Antibody Fv designs against a gammaproteobacterial helix-turn-helix protein

A glycine sits in the middle of this site, where one helix ends and a short loop leads into the next. The target is a helix-turn-helix domain-containing protein from Gammaproteobacteria, possibly shown here as a single domain, and the binder is an antibody Fv. Every structure and outcome below reflects a computed view of the interface, and none was measured in a lab.

Target sequence: MSNQESYLRLLSESGLTQAQSAELITAVTQRPCSVRTVRSWLADSTKPSARPCPDWAIAALTKGITELSNT

Starting design: VH: EVQLQQSGAELVKPGASVKLSCTASGFDITEHNMHWVKQRPEKGLEWIGRIYALLDIAKYDPKFQDKATITADTSSNTAYLQLSSLTSEDTAVYYCAGQTDEGFAYWGQGTTLTVSS VL: DIQMTQSPASLSASVGETVTITCRASGNVLNWVAWYQQKQGKSPQLLVYNANNLADGVPSRFSGSGSGTQYSLKINSLQPEDFGSYYCQHSVGIRITFGGGTKLEIK

Binder residues are marked HC (heavy chain) or LC (light chain), and all others belong to the target. Numbering is sequential along each chain and follows no antibody scheme. In the starting model, CDR-H2 lay along the helix carrying target L8 to E13, CDR-H3 met target T17, A19 and R39, and the light chain covered target L16, Q20, E23, L24 and L68. The starting design served as the first running best.

Trial 1. HC R50K was combined with LC I94V. HC R50, in CDR-H2, had hydrogen-bonded to the backbone of target S12 and E13, while LC I94, in CDR-L3, only grazed target E13 and S14. The variant was predicted to lower affinity and was dropped. It could not be placed reliably on the target. Lysine keeps the charge but lacks arginine's broad, flat array of hydrogen-bond donors, which may have mattered, although the two replacements were not separated.

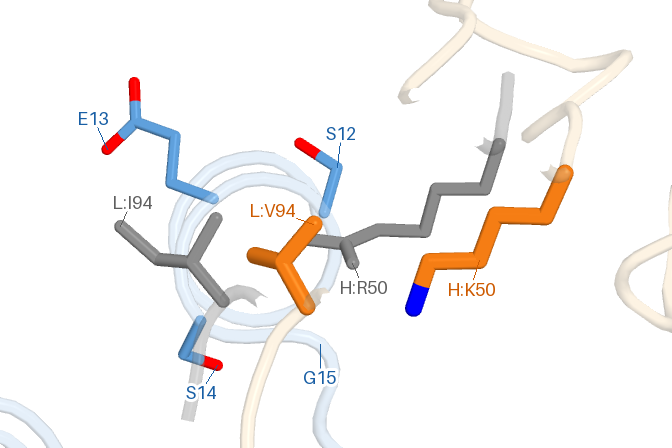
HC R50K and LC I94V beside target S12, E13, S14 and G15, with old side chains in gray, new ones in orange and target residues in blue. Here and below, any dashes link polar atoms that lie close in one sampled model; the discussion ignores those that don't recur across predictions.

Trial 2. LC G93S added a small side chain in CDR-L3, where the glycine had lightly touched target S14 and G15. In the model, this left the binder no better or worse at binding, and the glycine stayed. The serine brushed target S14 alone, suggesting that there was room for it but little to gain.

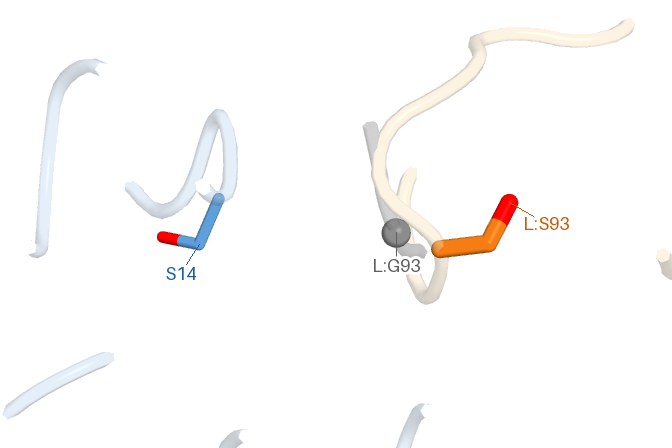
LC G93S beside target S14.

Trial 3. HC Q99H was combined with LC V92Y/G93L. All the old contacts had been faint: HC Q99, in CDR-H3, with target G15 and T17, LC V92 with target L68, and LC G93 with target S14 and G15. With these replacements, predicted affinity fell, and none was kept. The model found no dependable arrangement of the complex. The added bulk in CDR-L3 may have crowded the target, but the histidine could also have been responsible.

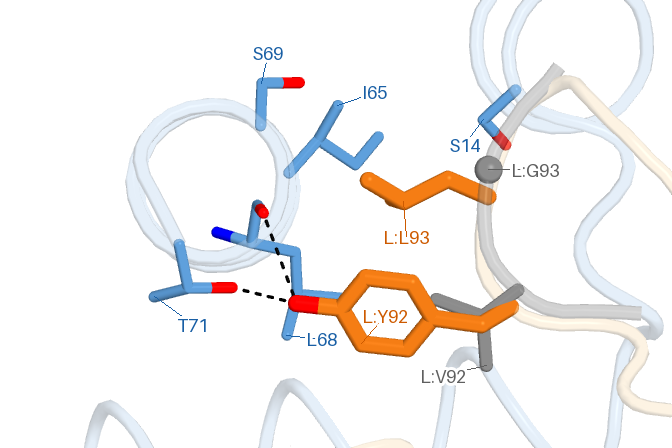
LC V92Y/G93L near target S14, I65, L68, S69 and T71.

Trial 4. HC H32I/Y52F changed a CDR-H1 residue with no lasting target contact and removed the hydroxyl from a CDR-H2 ring that had rested against target L8 and S12. Modelled with the target, the variant seemed a stronger binder and became the running best. HC F52 lay against the same residues, and HC I32 stayed clear of the target. The contacts did not explain the gain, and neither replacement could be credited alone.

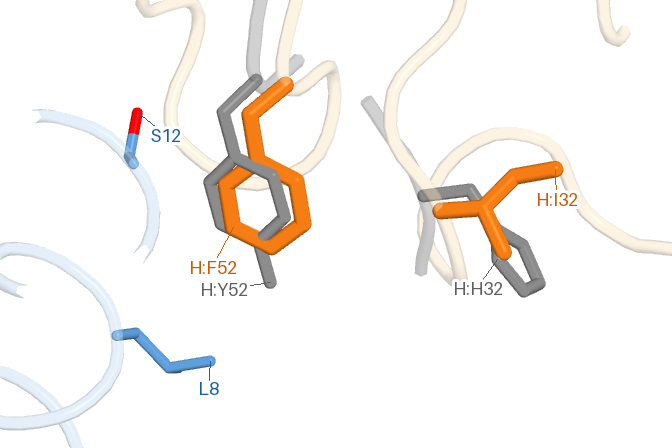
HC H32I/Y52F with target L8 and S12.

Trial 5. HC N33D/A58T/Q99E introduced two acidic side chains and a threonine. HC N33 in CDR-H1 and HC A58 in CDR-H2 had made no steady contact, while HC Q99 had leaned on target T17. The variant was predicted to lower affinity sharply and was discarded. No trustworthy binding position emerged. Carboxylates are costly to bury and might be repelled by backbone oxygens around target G15, though this remained an inference.

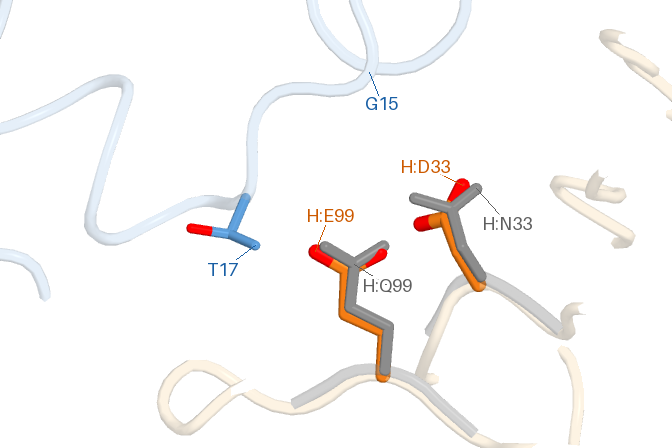
HC N33D/Q99E near target G15 and T17, with the variant laid onto the earlier design's pose.

Trial 6. LC V92R put a long, positively charged side chain where valine had rested on target L68. In the model, this made the binder better at binding, and it was carried forward. The arginine kept that contact and added hydrogen bonds to the backbone of target L68 and T71, as well as to T71 itself. Its reach to polar groups at the end of the target chain probably outweighed two losses elsewhere: the HC D101 hydrogen bond to target T17 and the LC L30 contact with target L68.

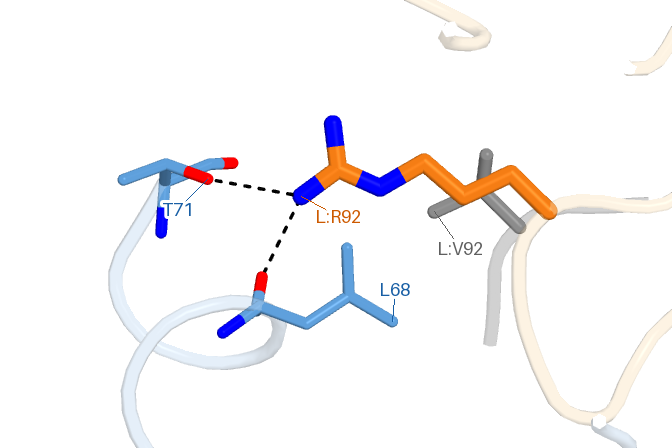
LC V92R beside target L68 and T71.

Trial 7. HC N33S shortened a CDR-H1 residue that had no steady contact with the target. With the serine introduced, computed affinity rose, and the variant became the running best. HC S33 did not engage the target either, so contacts offered no explanation. An indirect effect on the neighbouring loops was possible.

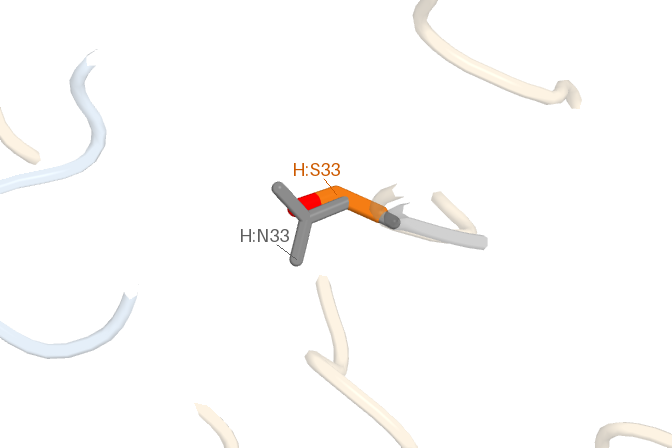
HC N33S, with no target residue close enough to be drawn.

Trial 8. HC F52H/A58T/D101E altered CDR-H2 and CDR-H3. HC F52 had lain against target S12, and HC A58 had no regular partner. HC D101 had hydrogen-bonded to target T17 and the A19 backbone, rested on A19 and formed a salt bridge with R39. The modelled variant seemed a stronger binder, and all three replacements were kept. HC H52 stayed on target S12, and HC T58 remained out of contact. HC E101 gave up the salt bridge, settled against target T17 and Q18, and hydrogen-bonded to the backbone of Q18 and A19. Elsewhere, HC R50 regained a hydrogen bond to the target E13 backbone, while HC Q99 left target T17 and LC S91 lost its hydrogen bond to target Q20. A carboxylate suits the exposed backbone NH groups at the start of a helix, but the glutamate's share of the gain was not isolated.

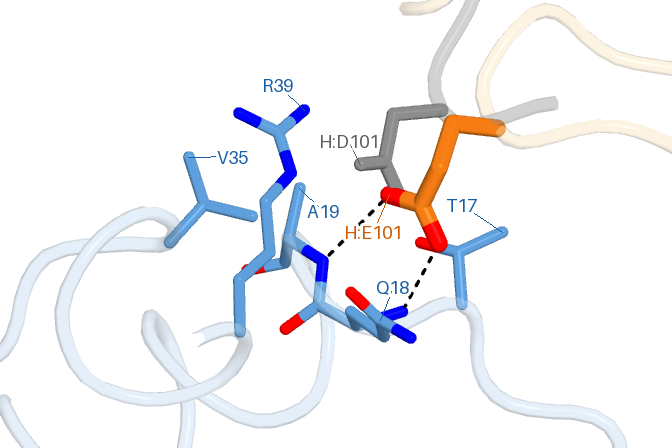
HC D101E near target T17, Q18, A19, V35 and R39.

Trial 9. LC R92L replaced the arginine that had rested on target L68 and hydrogen-bonded to its backbone and to target T71. The variant was predicted to lower affinity greatly, so the arginine stayed. Leucine still touched target L68 but made no hydrogen bonds, and a new bond from HC E101 to target T17 did not compensate. As with the original valine, nonpolar contact alone appeared to serve this position less well.

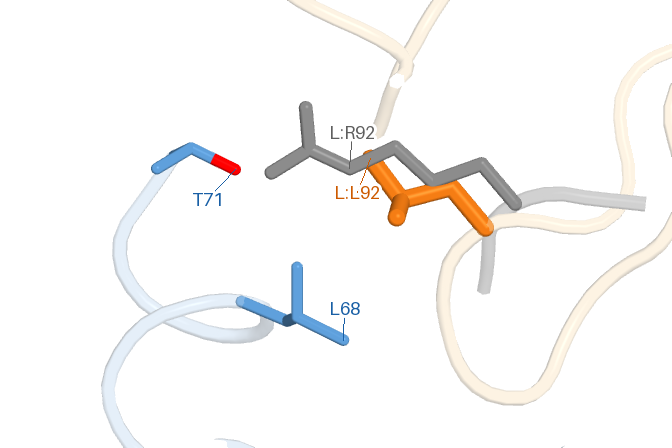
LC R92L beside target L68 and T71.

Trial 10. HC E101R was combined with LC R92W/G93K. HC E101 had held the target T17 to A19 stretch, LC R92 had engaged target L68 and T71, and LC G93 had skimmed target S14. In the model, the binder became far worse at binding, and the set was dropped. The complex could not be modelled with confidence. Reversing the charge at HC 101 probably clashed with the helix start, but the loss of LC R92 or crowding in CDR-L3 could also have accounted for the result.

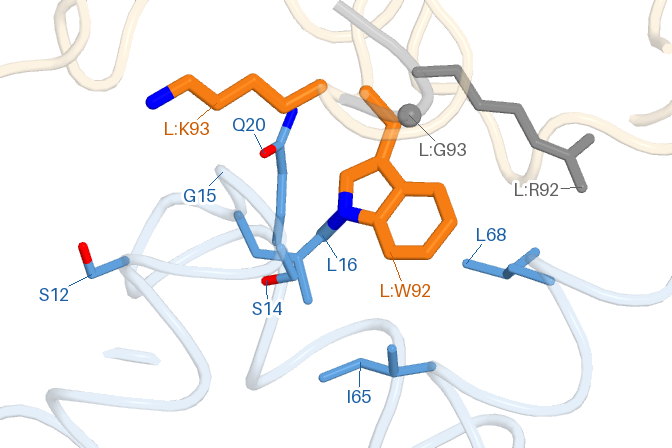
LC R92W/G93K near target S14, G15, L16, Q20, I65 and L68.

Trial 11. HC L54G/F104L was combined with LC A55E. The old residues, in CDR-H2, CDR-H3 and CDR-L2 respectively, had no persistent contact with the target. With these replacements, predicted affinity rose, giving a new running best. The new residues also stayed off the target, but HC L55 gained a backbone hydrogen bond to target R9 and HC I57 came to rest on R9, while LC I94 left target S14. Glycine may have let CDR-H2 settle closer to the helix, though it was never tested alone.

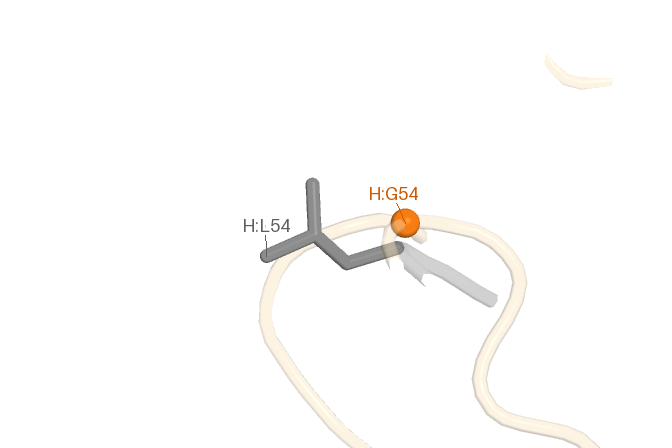
HC L54G, with no target residue near enough to be shown.

Trial 12. HC L55V/I57V was combined with LC L30D. HC L55 had covered target L8 and R9, with a backbone hydrogen bond to R9, and HC I57 had covered target R9, S12 and E13. LC L30, in CDR-L1, had grazed target E23 and L68. The modelled variant seemed a weaker binder and was not kept. Both valines retained their partners, and the aspartate only brushed target L68, so the contacts explained little. Smaller side chains may have buried less surface, or the new charge may have sat poorly near target E23.

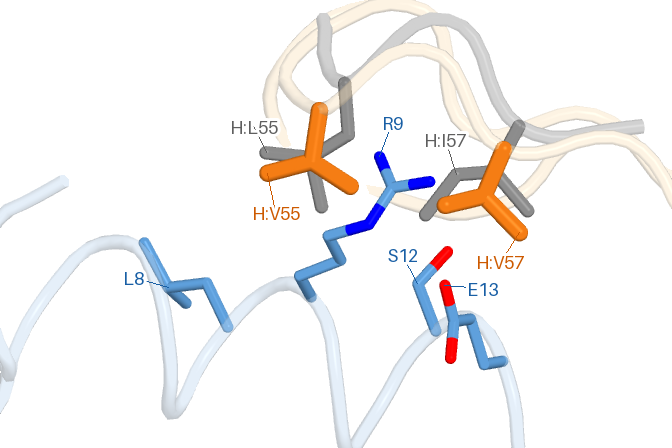
HC L55V/I57V against target L8, R9, S12 and E13.

Trial 13. HC R50H replaced the arginine that had hydrogen-bonded to the backbone of target S12 and E13. The variant was predicted to lower affinity by a large margin and was rejected. Histidine made only glancing contact with target S12. HC I57 also lost touch with S12, and HC K59 lost its salt bridge with target E13. Arginine's length and multiple donors probably suited the free backbone carbonyls at this helix end, which would also fit the lysine-containing variant of trial 1.

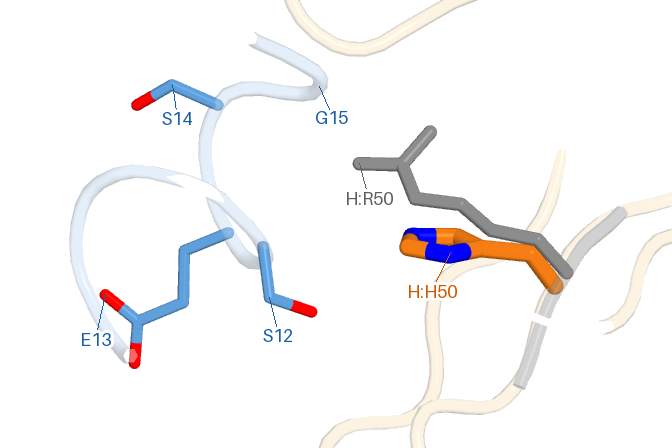
HC R50H near target S12, E13, S14 and G15.

Trial 14. LC W32F shrank the CDR-L1 ring that had spread over target L16, Q20, L24 and L68 and hydrogen-bonded to target E23. In the model, this left the binder much worse at binding, and the tryptophan stayed. Phenylalanine touched target L16, Q20 and E23 but lost L24, L68 and the hydrogen bond. New bonds from HC Q99 to the target G15 backbone and from LC N50 to target Q20 did not offset this. The patch seemed to suit a large ring with its own NH donor.

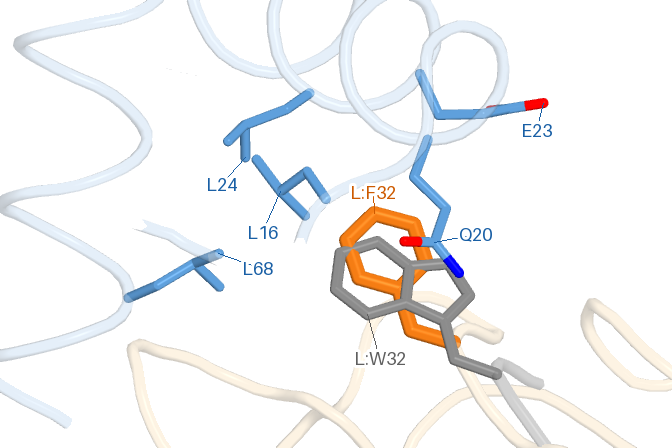
LC W32F among target L16, Q20, E23, L24 and L68.

Trial 15. HC H52F restored phenylalanine where histidine had rested on target S12. Predicted affinity held steady, and the running best kept its histidine. The new ring made the same contact, while HC L55 picked up target E5 and lost its backbone hydrogen bond to target R9. Either ring appeared adequate, suggesting that the gain in trial 8 owed more to its other replacements.

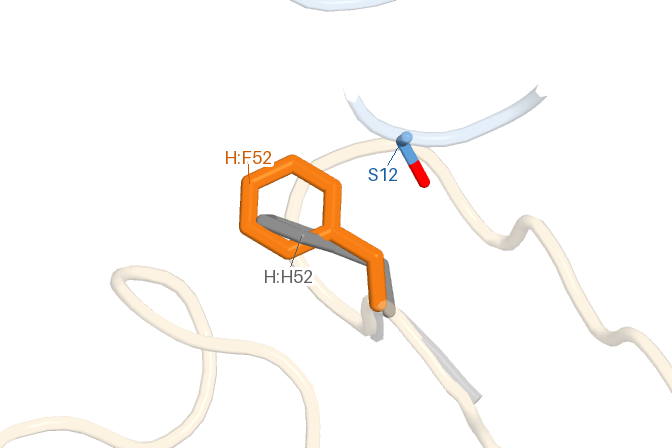
HC H52F beside target S12.

Trial 16. HC E101D was combined with LC G93N. The glutamate had lain against target T17 and Q18 and hydrogen-bonded to the backbone of Q18 and A19, and the glycine had faintly touched target S14 and G15. The modelled variant seemed a weaker binder, and neither replacement was kept. Aspartate reproduced the glutamate's contacts, asparagine made no steady ones, and LC I94 returned to target S14. The contacts did not show whether the shorter acid or the larger CDR-L3 residue caused the decline.

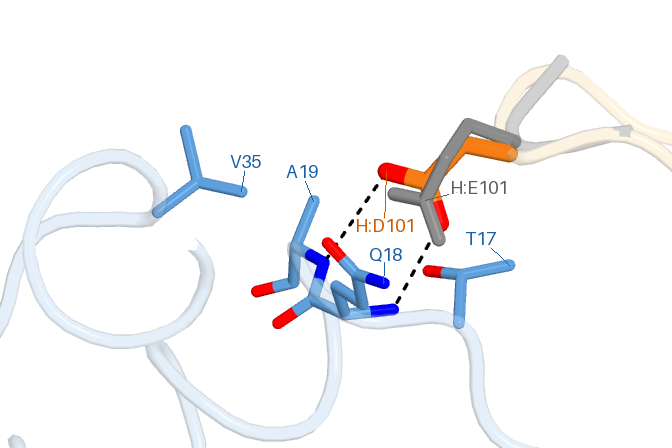
HC E101D near target T17, Q18, A19 and V35.

Trial 17. LC R92K exchanged one basic side chain for another where arginine had rested on target L68 and hydrogen-bonded to its backbone. The variant was predicted to preserve affinity, and the running best was unchanged. Lysine kept the contact with target L68 and hydrogen-bonded to target T71, including its backbone. Together with the valine and leucine results, this suggested that a long side chain with a positive, hydrogen-bonding tip mattered more than its exact partner.

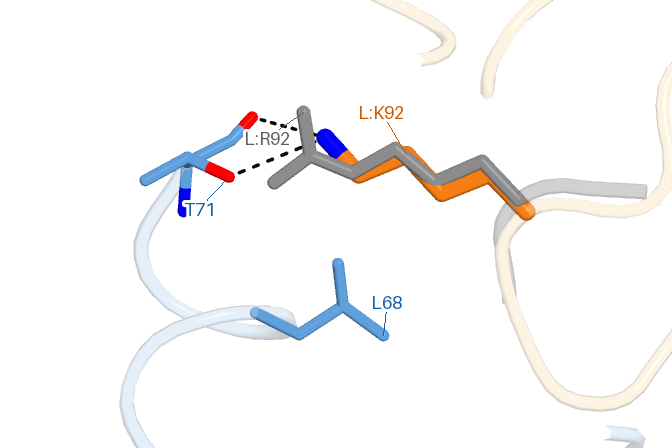
LC R92K beside target L68 and T71.

The overall best was the design from trial 11, carrying HC H32I/N33S/Y52H/L54G/A58T/D101E/F104L and LC A55E/V92R. It was predicted to bind far better than the start, and its interface was modelled with confidence.

Final design: VH: EVQLQQSGAELVKPGASVKLSCTASGFDITEISMHWVKQRPEKGLEWIGRIHAGLDITKYDPKFQDKATITADTSSNTAYLQLSSLTSEDTAVYYCAGQTEEGLAYWGQGTTLTVSS VL: DIQMTQSPASLSASVGETVTITCRASGNVLNWVAWYQQKQGKSPQLLVYNANNLEDGVPSRFSGSGSGTQYSLKINSLQPEDFGSYYCQHSRGIRITFGGGTKLEIK

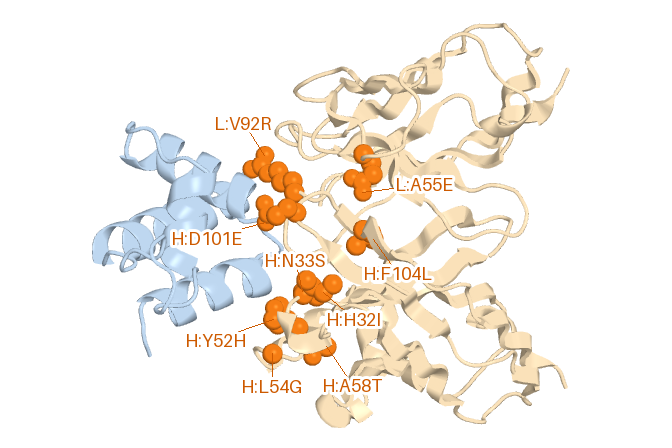
The whole final complex, with the target in pale blue, the binder in pale orange and the side chains that differ from the start as orange spheres.

The predictions favored three side chains most clearly: arginine at HC 50 for the backbone of target S12 and E13, tryptophan at LC 32 for the leucine-rich patch and target E23, and arginine or lysine at LC 92 for target L68 and T71. With less direct support, they favored an acid, possibly glutamate over aspartate, at HC 101 for the backbone of target Q18 and A19. Along the helix from target L8 to E13, the favored design had leucine at HC 55, isoleucine at HC 57, lysine at HC 59 and a ring at HC 52, where histidine and phenylalanine did equally well. Serine was preferred to asparagine at HC 33, for no evident reason.

The predictions weighed against histidine at HC 50, a smaller ring at LC 32 and a nonpolar side chain at LC 92. Lysine at HC 50, arginine at HC 101, acids at HC 33 and HC 99, and anything larger than serine at LC 93 also appeared in poorer variants, but only alongside other replacements, so the case against each was less certain.